# Interface mutations in a minibinder against a DUF5666 protein

The target is the DUF5666 domain-containing protein from Hydrocarboniclastica marina.

Target sequence: MLVLLISWPVCWAGASDGLEHTRPVIIGTVDYLDFEEREVSVSDRRYTFAEVVRYNGNLVSGATLPGVLREGMEIELQLQNGTRSVIQVLKVR

Starting binder sequence: DREYEEFIDEFRRIIEAFSESASDEDKIMYKNSLNFIFNSLENARSDRERYRALRQAARSLKALRRLTQDEKVKELLDKLYELVKREEDNQ

Structure prediction before any mutation:
Amino acid sequence: MLVLLISWPVCWAGASDGLEHTRPVIIGTVDYLDFEEREVSVSDRRYTFAEVVRYNGNLVSGATLPGVLREGMEIELQLQNGTRSVIQVLKVR
Amino acid sequence: DREYEEFIDEFRRIIEAFSESASDEDKIMYKNSLNFIFNSLENARSDRERYRALRQAARSLKALRRLTQDEKVKELLDKLYELVKREEDNQ
Repeated sequence: MLVLLISWPVCWAGASDGLEHTRPVIIGTVDYLDFEEREVSVSDRRYTFAEVVRYNGNLVSGATLPGVLREGMEIELQLQNGTRSVIQVLKVR
Repeated sequence: DREYEEFIDEFRRIIEAFSESASDEDKIMYKNSLNFIFNSLENARSDRERYRALRQAARSLKALRRLTQDEKVKELLDKLYELVKREEDNQ
């Protein structure tokens, strides 16, 4: 009887100095935006904006981001470690 | 539309007064968020775009109000919210 739990490795955080970084980063195209849920979908995954988000270097309310971003925009999301909560958004190109 | 432009001018005046009076470390998130809201409202050209921008502005202002503990900021956001709701009702 094989009772084996393979833990999913959550995104590694806190390894100090890897160029891989301490925070999960998602890069992709905006699929859709949901203003009421304060969410963005990227590569078929849904992420929720934190209450305060750094957008291209500016702290803004996450509640405003569904009105700022557009479908088809290419963005980079930085997540709070171990969550799908977005704490930074960068426009890629 | 002259009525919408008067709304835009009043909104601008209010956020400019806030931006000039705000000591910035504590209020930078609100300043930036209000500028995004204003730009969305100012850039709206069609009736559909204006309705969307007004609706989203109202939601954003309410969300910002929940974040702050500063009574002066609450009063500002309430003033802007009422201005936006009045214009939304005029659409």

All structures here are generated by a model, and every effect on binding is computed from them rather than measured.

## Helix 2 and helix 3 contacts

The first mutant carries M29F and is compared with the starting design, which serves as the reference until a mutant improves on it. Binder Met29, in helix 2, lies against target strand residues Val52, Leu59, Val60 and Ser61. The substitution greatly reduces predicted affinity for the target. The model cannot place the mutant reliably, so its contacts are unknown. A rigid aromatic ring may follow this surface less well than flexible methionine.

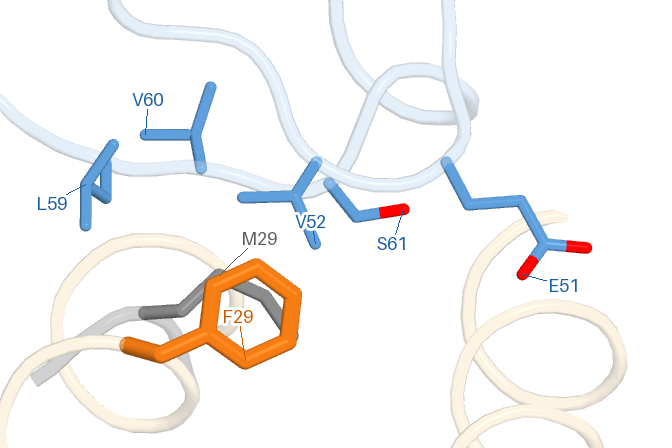
M29F beside target Val52, Leu59, Val60 and Ser61, with the old side chain in gray, the new one in orange and target residues in blue. Only one of the repeated predictions is pictured each time, with dashes for its possible hydrogen bonds; the description keeps to bonds found in a majority of the models.

The next mutant combines I28L and R52P. Binder Ile28, in helix 2, grazes target Leu59, while Arg52, in helix 3, sits near the like-charged target Arg70. After these mutations, predicted affinity is lower. Leu28 keeps the marginal contact, Pro52 has no stable partner, and binder Met29 loses target Val52. Proline may disturb the helix enough to outweigh any relief of charge repulsion, although neither mutation is tested alone.

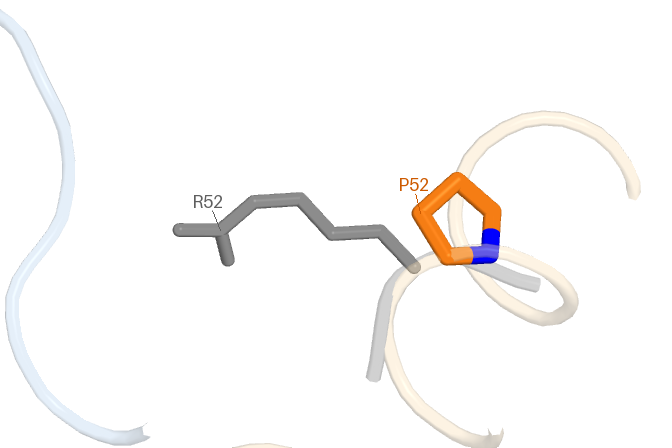
R52P, with the old binder superimposed on the new pose and no target residue near enough to draw.

R59Q and S60P alter adjacent positions in helix 3. Binder Arg59 rests on the target loop residue Phe35, and Ser60 lightly touches target Phe35 and Thr64. Given both mutations, modelled binding drops sharply. No dependable bound arrangement emerges. Proline lacks the amide hydrogen that a helix needs, and glutamine may cover Phe35 less well, so either could contribute.

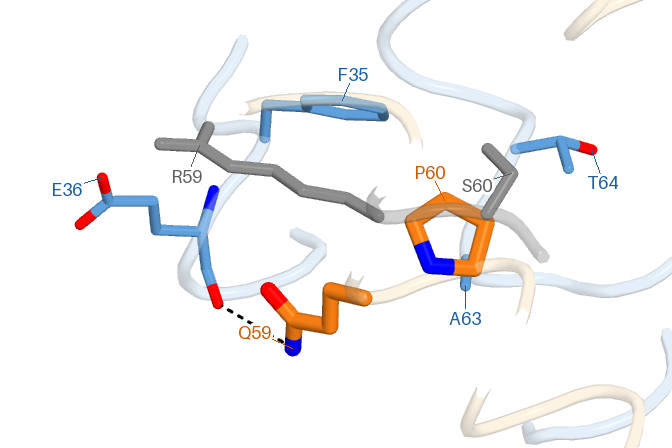
R59Q and S60P near target Phe35, Glu36, Ala63 and Thr64.

S33K replaces a small helix 2 residue that hydrogen bonds to the backbone of target Ser61. According to the model, it likely diminishes binding by a large margin. The position of the mutant on the target is uncertain. A long, charged lysine plausibly fits poorly where serine approaches the target backbone so closely.

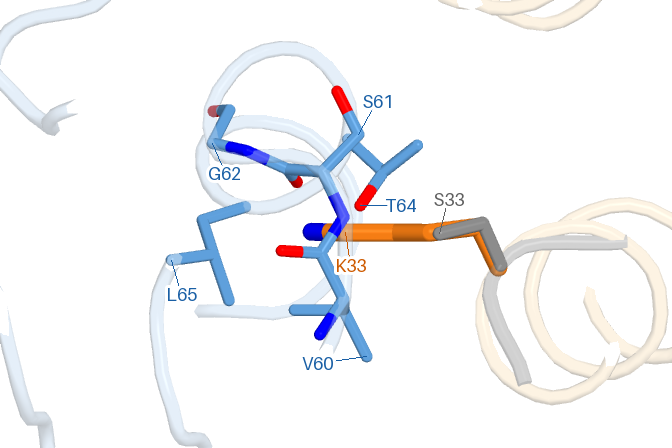
S33K superimposed on the earlier design's pose, with target Val60, Ser61, Gly62, Thr64 and Leu65.

Q56A shortens a helix 3 side chain that only brushes target Phe35 and Gly67. Predicted target engagement improves relative to the reference. Ala56 now packs against both residues. Because glycine has no side chain, a methyl group can probably settle close to the target helix without burying a polar amide, and alanine also favors the binder's own helix. The Q56A mutant becomes the reference.

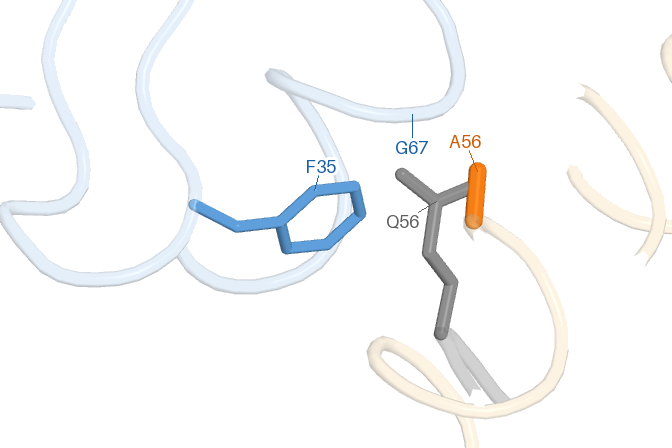
Q56A next to target Phe35 and Gly67.

F36L changes a helix 2 residue that, in this reference, contacts target Tyr55, Asn58, Val60 and Val68. The substitution enhances predicted affinity. Leu36 keeps Tyr55, Val60 and Val68 and gives up the polar Asn58. This largely hydrophobic patch, which spans target strands and a helix, appears to suit a smaller aliphatic group better than a ring. F36L is carried forward with Q56A.

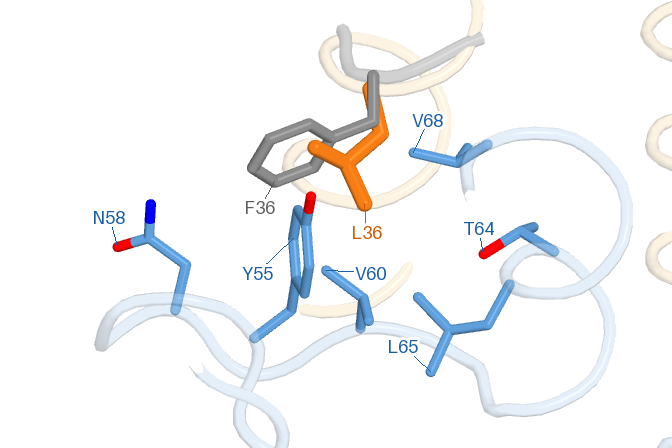
F36L among target Tyr55, Asn58, Val60 and Val68.

## Binder position 29 and the helix 3 periphery

M29F is next paired with R55M. Binder Met29 now lies against target Val60 and Ser61, whereas Arg55, in helix 3, has no persistent contact with the target. After the two mutations, computed affinity is much lower. Phe29 reaches target Val52 and Leu59 in addition to Val60 and Ser61, and Met55 stays unengaged. This mutant alone cannot show which change is responsible.

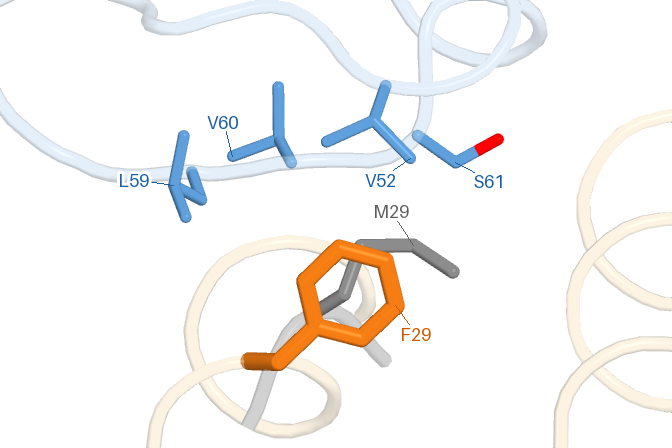
M29F in the double mutant, with target Val52, Leu59, Val60 and Ser61.

R55M on its own removes the positive charge from that unengaged helix 3 position. Given this mutation, predicted binding stays about level. Methionine finds no lasting partner either, which suggests that the loss in the double mutant comes from M29F. The reference keeps Arg55.

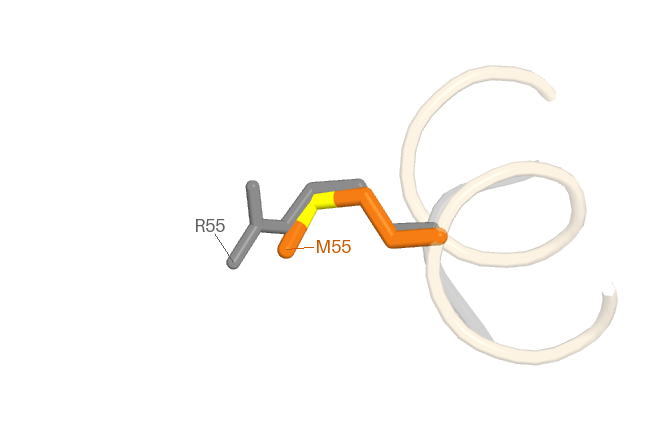
R55M, with no target residue close enough to be shown.

The complementary mutant carries only M29F, replacing the methionine that touches target Val60 and Ser61. The model indicates that it likely weakens binding severely. Phe29 again spreads over target Val52, Leu59, Val60 and Ser61, and binder Ile37 gains contact with target Thr64. M29F is thus sufficient for a large loss, which the broader contacts do not explain.

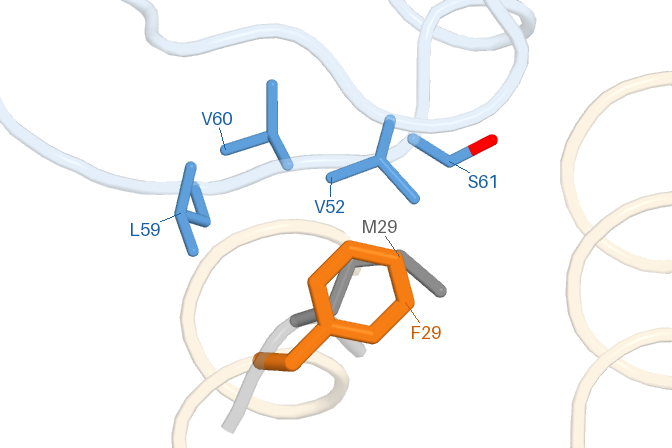
M29F as a single mutation, with target Val52, Leu59, Val60 and Ser61.

N39S and R52I are introduced together. Binder Asn39, in helix 2, has no consistent target partner, and Arg52 remains close to target Arg70. Modelled engagement is improved over the reference. Ser39 stays unengaged, Ile52 packs against Arg70, and binder Ser60 gains a hydrogen bond to the backbone of target Thr64. A plausible reading is that isoleucine trades charge repulsion for nonpolar contact without the backbone cost of proline, but its effect is not separated from that of N39S. Both mutations join Q56A and F36L in the reference.

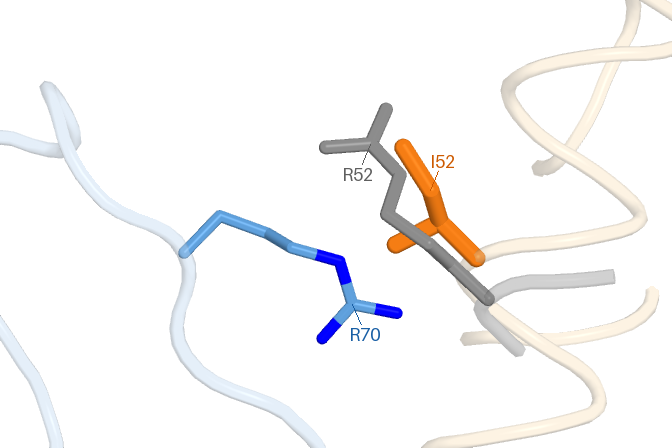
R52I beside target Arg70.

## Helix 2 near target Ser61 and Thr64

S33N puts a somewhat larger polar residue in place of the serine bonded to the backbone of target Ser61. The substitution reduces predicted affinity. Asn33 retains that bond, adds one to target Thr64, and packs against Val60 and Ser61. However, binder Met29 exchanges target Ser61 for Leu59, and binder Asn32 loses its packing with target Asn58. Together with S33K, this suggests that extra bulk here unsettles the seating of helix 2.

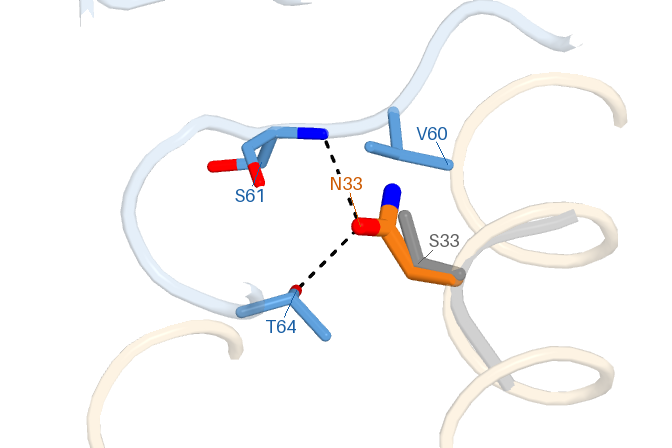
S33N with target Val60, Ser61 and Thr64, the old binder superimposed on the new pose.

I37Y enlarges a helix 2 residue that makes only glancing contact with target Thr64 and Val68. After I37Y, expected affinity is far lower. Tyr37 packs against both residues and hydrogen bonds to Thr64, while the bond from binder Ser60 to the Thr64 backbone disappears. The ring may gain its own contacts at the expense of a close approach by helix 3.

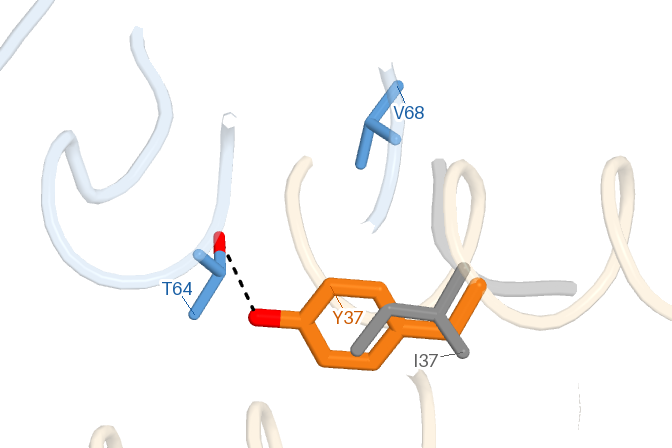
I37Y next to target Thr64 and Val68.

M29F is then made in the current reference, where binder Met29 contacts target Val52, Val60 and Ser61. Computed binding drops steeply. Phe29 has the same partners, but binder Asn32 no longer packs against target Asn58. The contact changes differ between backgrounds while the penalty persists, so a shape mismatch between the ring and the strand surface is a reasonable, though unproven, explanation.

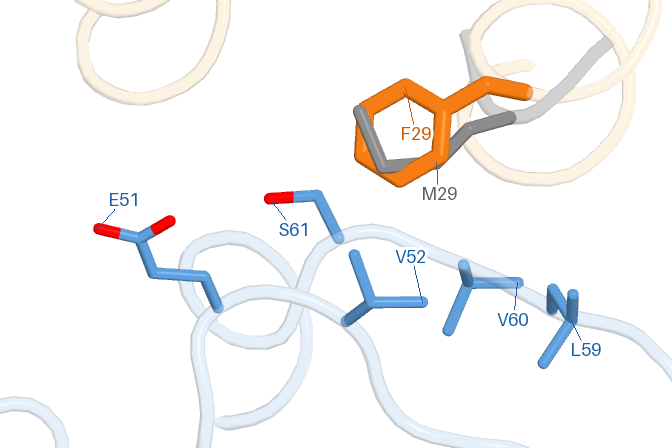
M29F with target Glu51, Val52, Leu59, Val60 and Ser61.

## Helix 3 near target Phe35

A63D places a carboxylate at binder Ala63, a helix 3 residue that just reaches the target's own Ala63. By the model's account, it likely diminishes binding greatly. Asp63 makes only faint contact with target Phe35 and Ala63. Neither side chain can compensate a charge, so the cost may come from partly shielding aspartate from water, along with its weaker preference for helices.

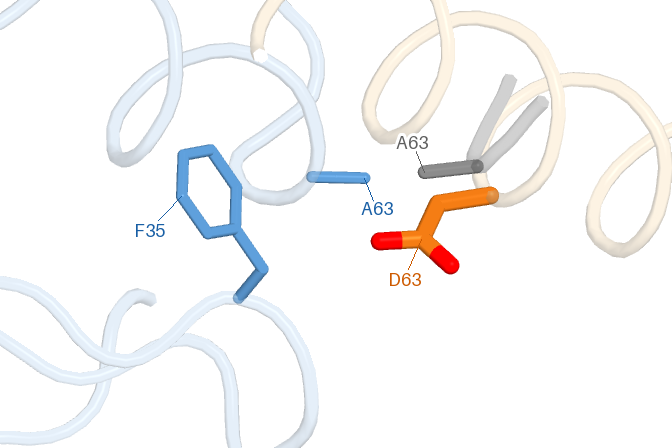
Binder mutation A63D near target Phe35 and Ala63.

R59V replaces the long helix 3 arginine lying on target Phe35 with a short, branched residue. Predicted engagement is strongly reduced relative to the reference. Val59 still contacts Phe35, but the interface rearranges. Binder Arg55 forms a salt bridge with target Glu36, and binder Met29 and Ile37 pick up target Leu59 and Thr64, respectively. Meanwhile, binder Asn32 loses target Asn58, binder Ala56 loses target Gly67, and binder Ser60 loses its bond to the Thr64 backbone. Arginine's reach may allow contact with Phe35 while the rest of the binder stays seated.

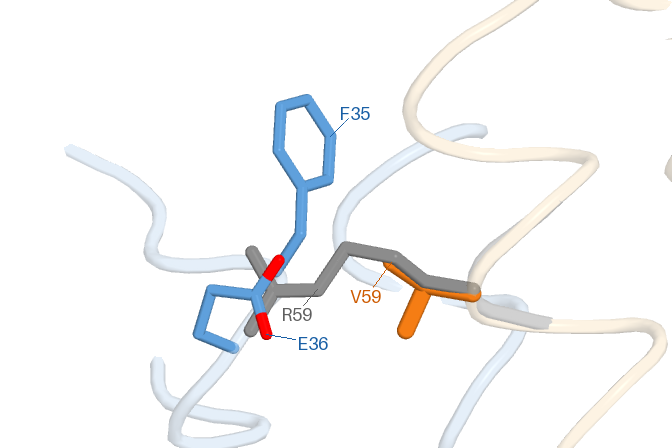
R59V with target Phe35 and Glu36, the old binder superimposed on the new pose.

## The patch around target Tyr55 and Val68

L36R introduces a charge where binder Leu36 meets target Tyr55, Val60 and Val68. The substitution greatly reduces modelled affinity. No reliable complex is obtained, so the contacts of Arg36 cannot be assigned. The likely cause is the cost of forcing a long, charged side chain against a hydrophobic surface.

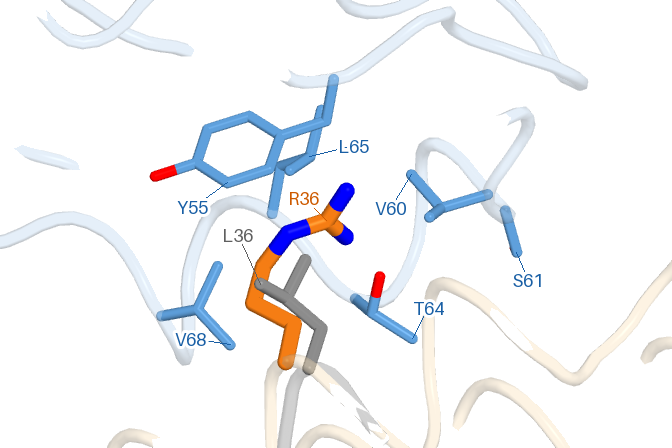
L36R superimposed on the earlier design's pose, near target Tyr55, Val60, Leu65 and Val68.

L36F restores the starting residue at the same position, replacing the leucine on target Tyr55, Val60 and Val68. After this reversion, predicted affinity is lower. Phe36 keeps those partners and again touches target Asn58. Leucine is therefore preferred in both backgrounds examined, which suggests that shape matters here as well as hydrophobicity.

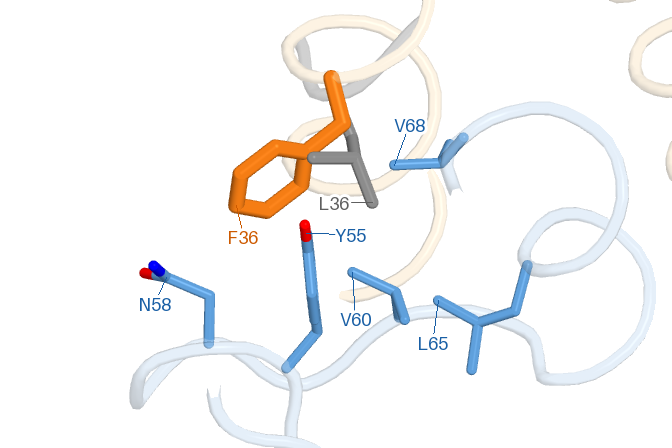
L36F among target Tyr55, Asn58, Val60, Leu65 and Val68.

## The interface rim and a binder loop

L67N makes a helix 3 position polar where binder Leu67 skims target Ser61 and Ala63. Given L67N, computed binding falls sharply. Binder Asn67 and binder Ala63 both pack against target Ala63, while binder Asn32 loses target Asn58. These shifts do not readily account for so large an effect. Leucine may support the binder's own helical packing in a way that asparagine cannot.

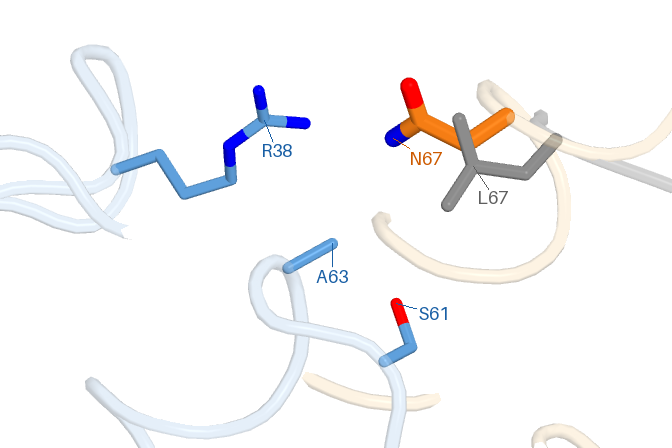
L67N near target Arg38, Ser61 and Ala63.

R45E reverses the charge of a binder loop residue with no sustained target contact. From the model, it likely has little or no effect on binding. Glu45 is similarly unengaged, consistent with a position outside the interface. The mutation is not carried forward.

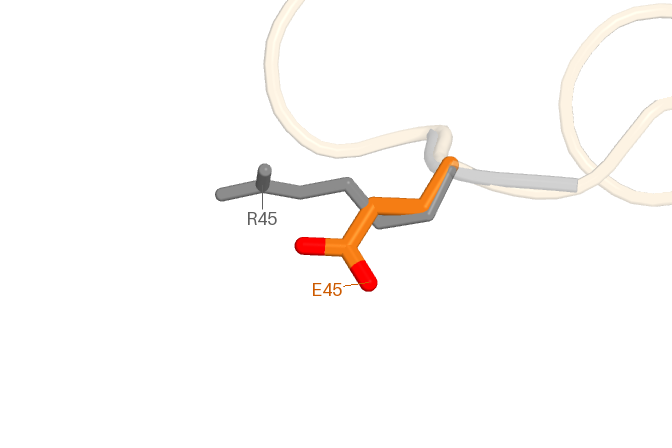
R45E, with no target residue near enough to appear.

## The interface as a whole

The best design carries F36L, N39S, R52I and Q56A. It is predicted to bind far better than the starting design, and its interface is modelled with confidence.

Final binder sequence: DREYEEFIDEFRRIIEAFSESASDEDKIMYKNSLNLIFSSLENARSDRERYIALRAAARSLKALRRLTQDEKVKELLDKLYELVKREEDNQ

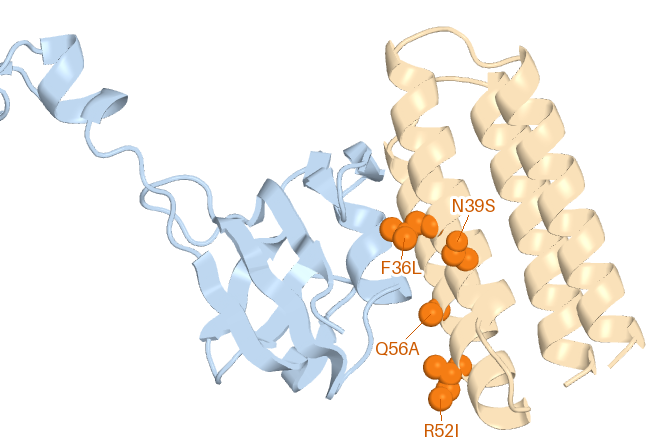
The final complex, with the target in pale blue, the binder in pale orange and side chains that differ from the start as orange spheres.

On binder helix 2, the predictions favor flexible methionine at position 29, against target Val52, Val60 and Ser61, and medium-sized aliphatic leucine at position 36, against target Tyr55, Val60 and Val68. Between them, binder Asn32 packs against target Asn58 and hydrogen bonds to the backbone of target Leu59. Position 33 does best as a small serine bonded to the backbone of target Ser61.

On binder helix 3, they favor small alanine at position 56, opposite target Gly67, and long arginine at position 59, over target Phe35. Nonpolar isoleucine at position 52 appears to suit target Arg70, though it is tested only with N39S. Binder Ser60 and Leu64 both pack against target Thr64, with the serine also bonding to its backbone. Binder Ala63 and Leu67 are worth keeping despite their light contacts, whereas the changes tried at positions 45 and 55 make little difference.

The predictions disfavor phenylalanine at binder positions 29 and 36, tyrosine at 37, larger residues at 33, arginine at 36, valine at 59, aspartate at 63 and asparagine at 67. Proline in helix 3 is probably also best avoided, although it appears only in double mutants. Several mutants gain contacts and still lose predicted affinity, so the favored side chains seem to be those that fit their own site while leaving the contacts of both helices in place.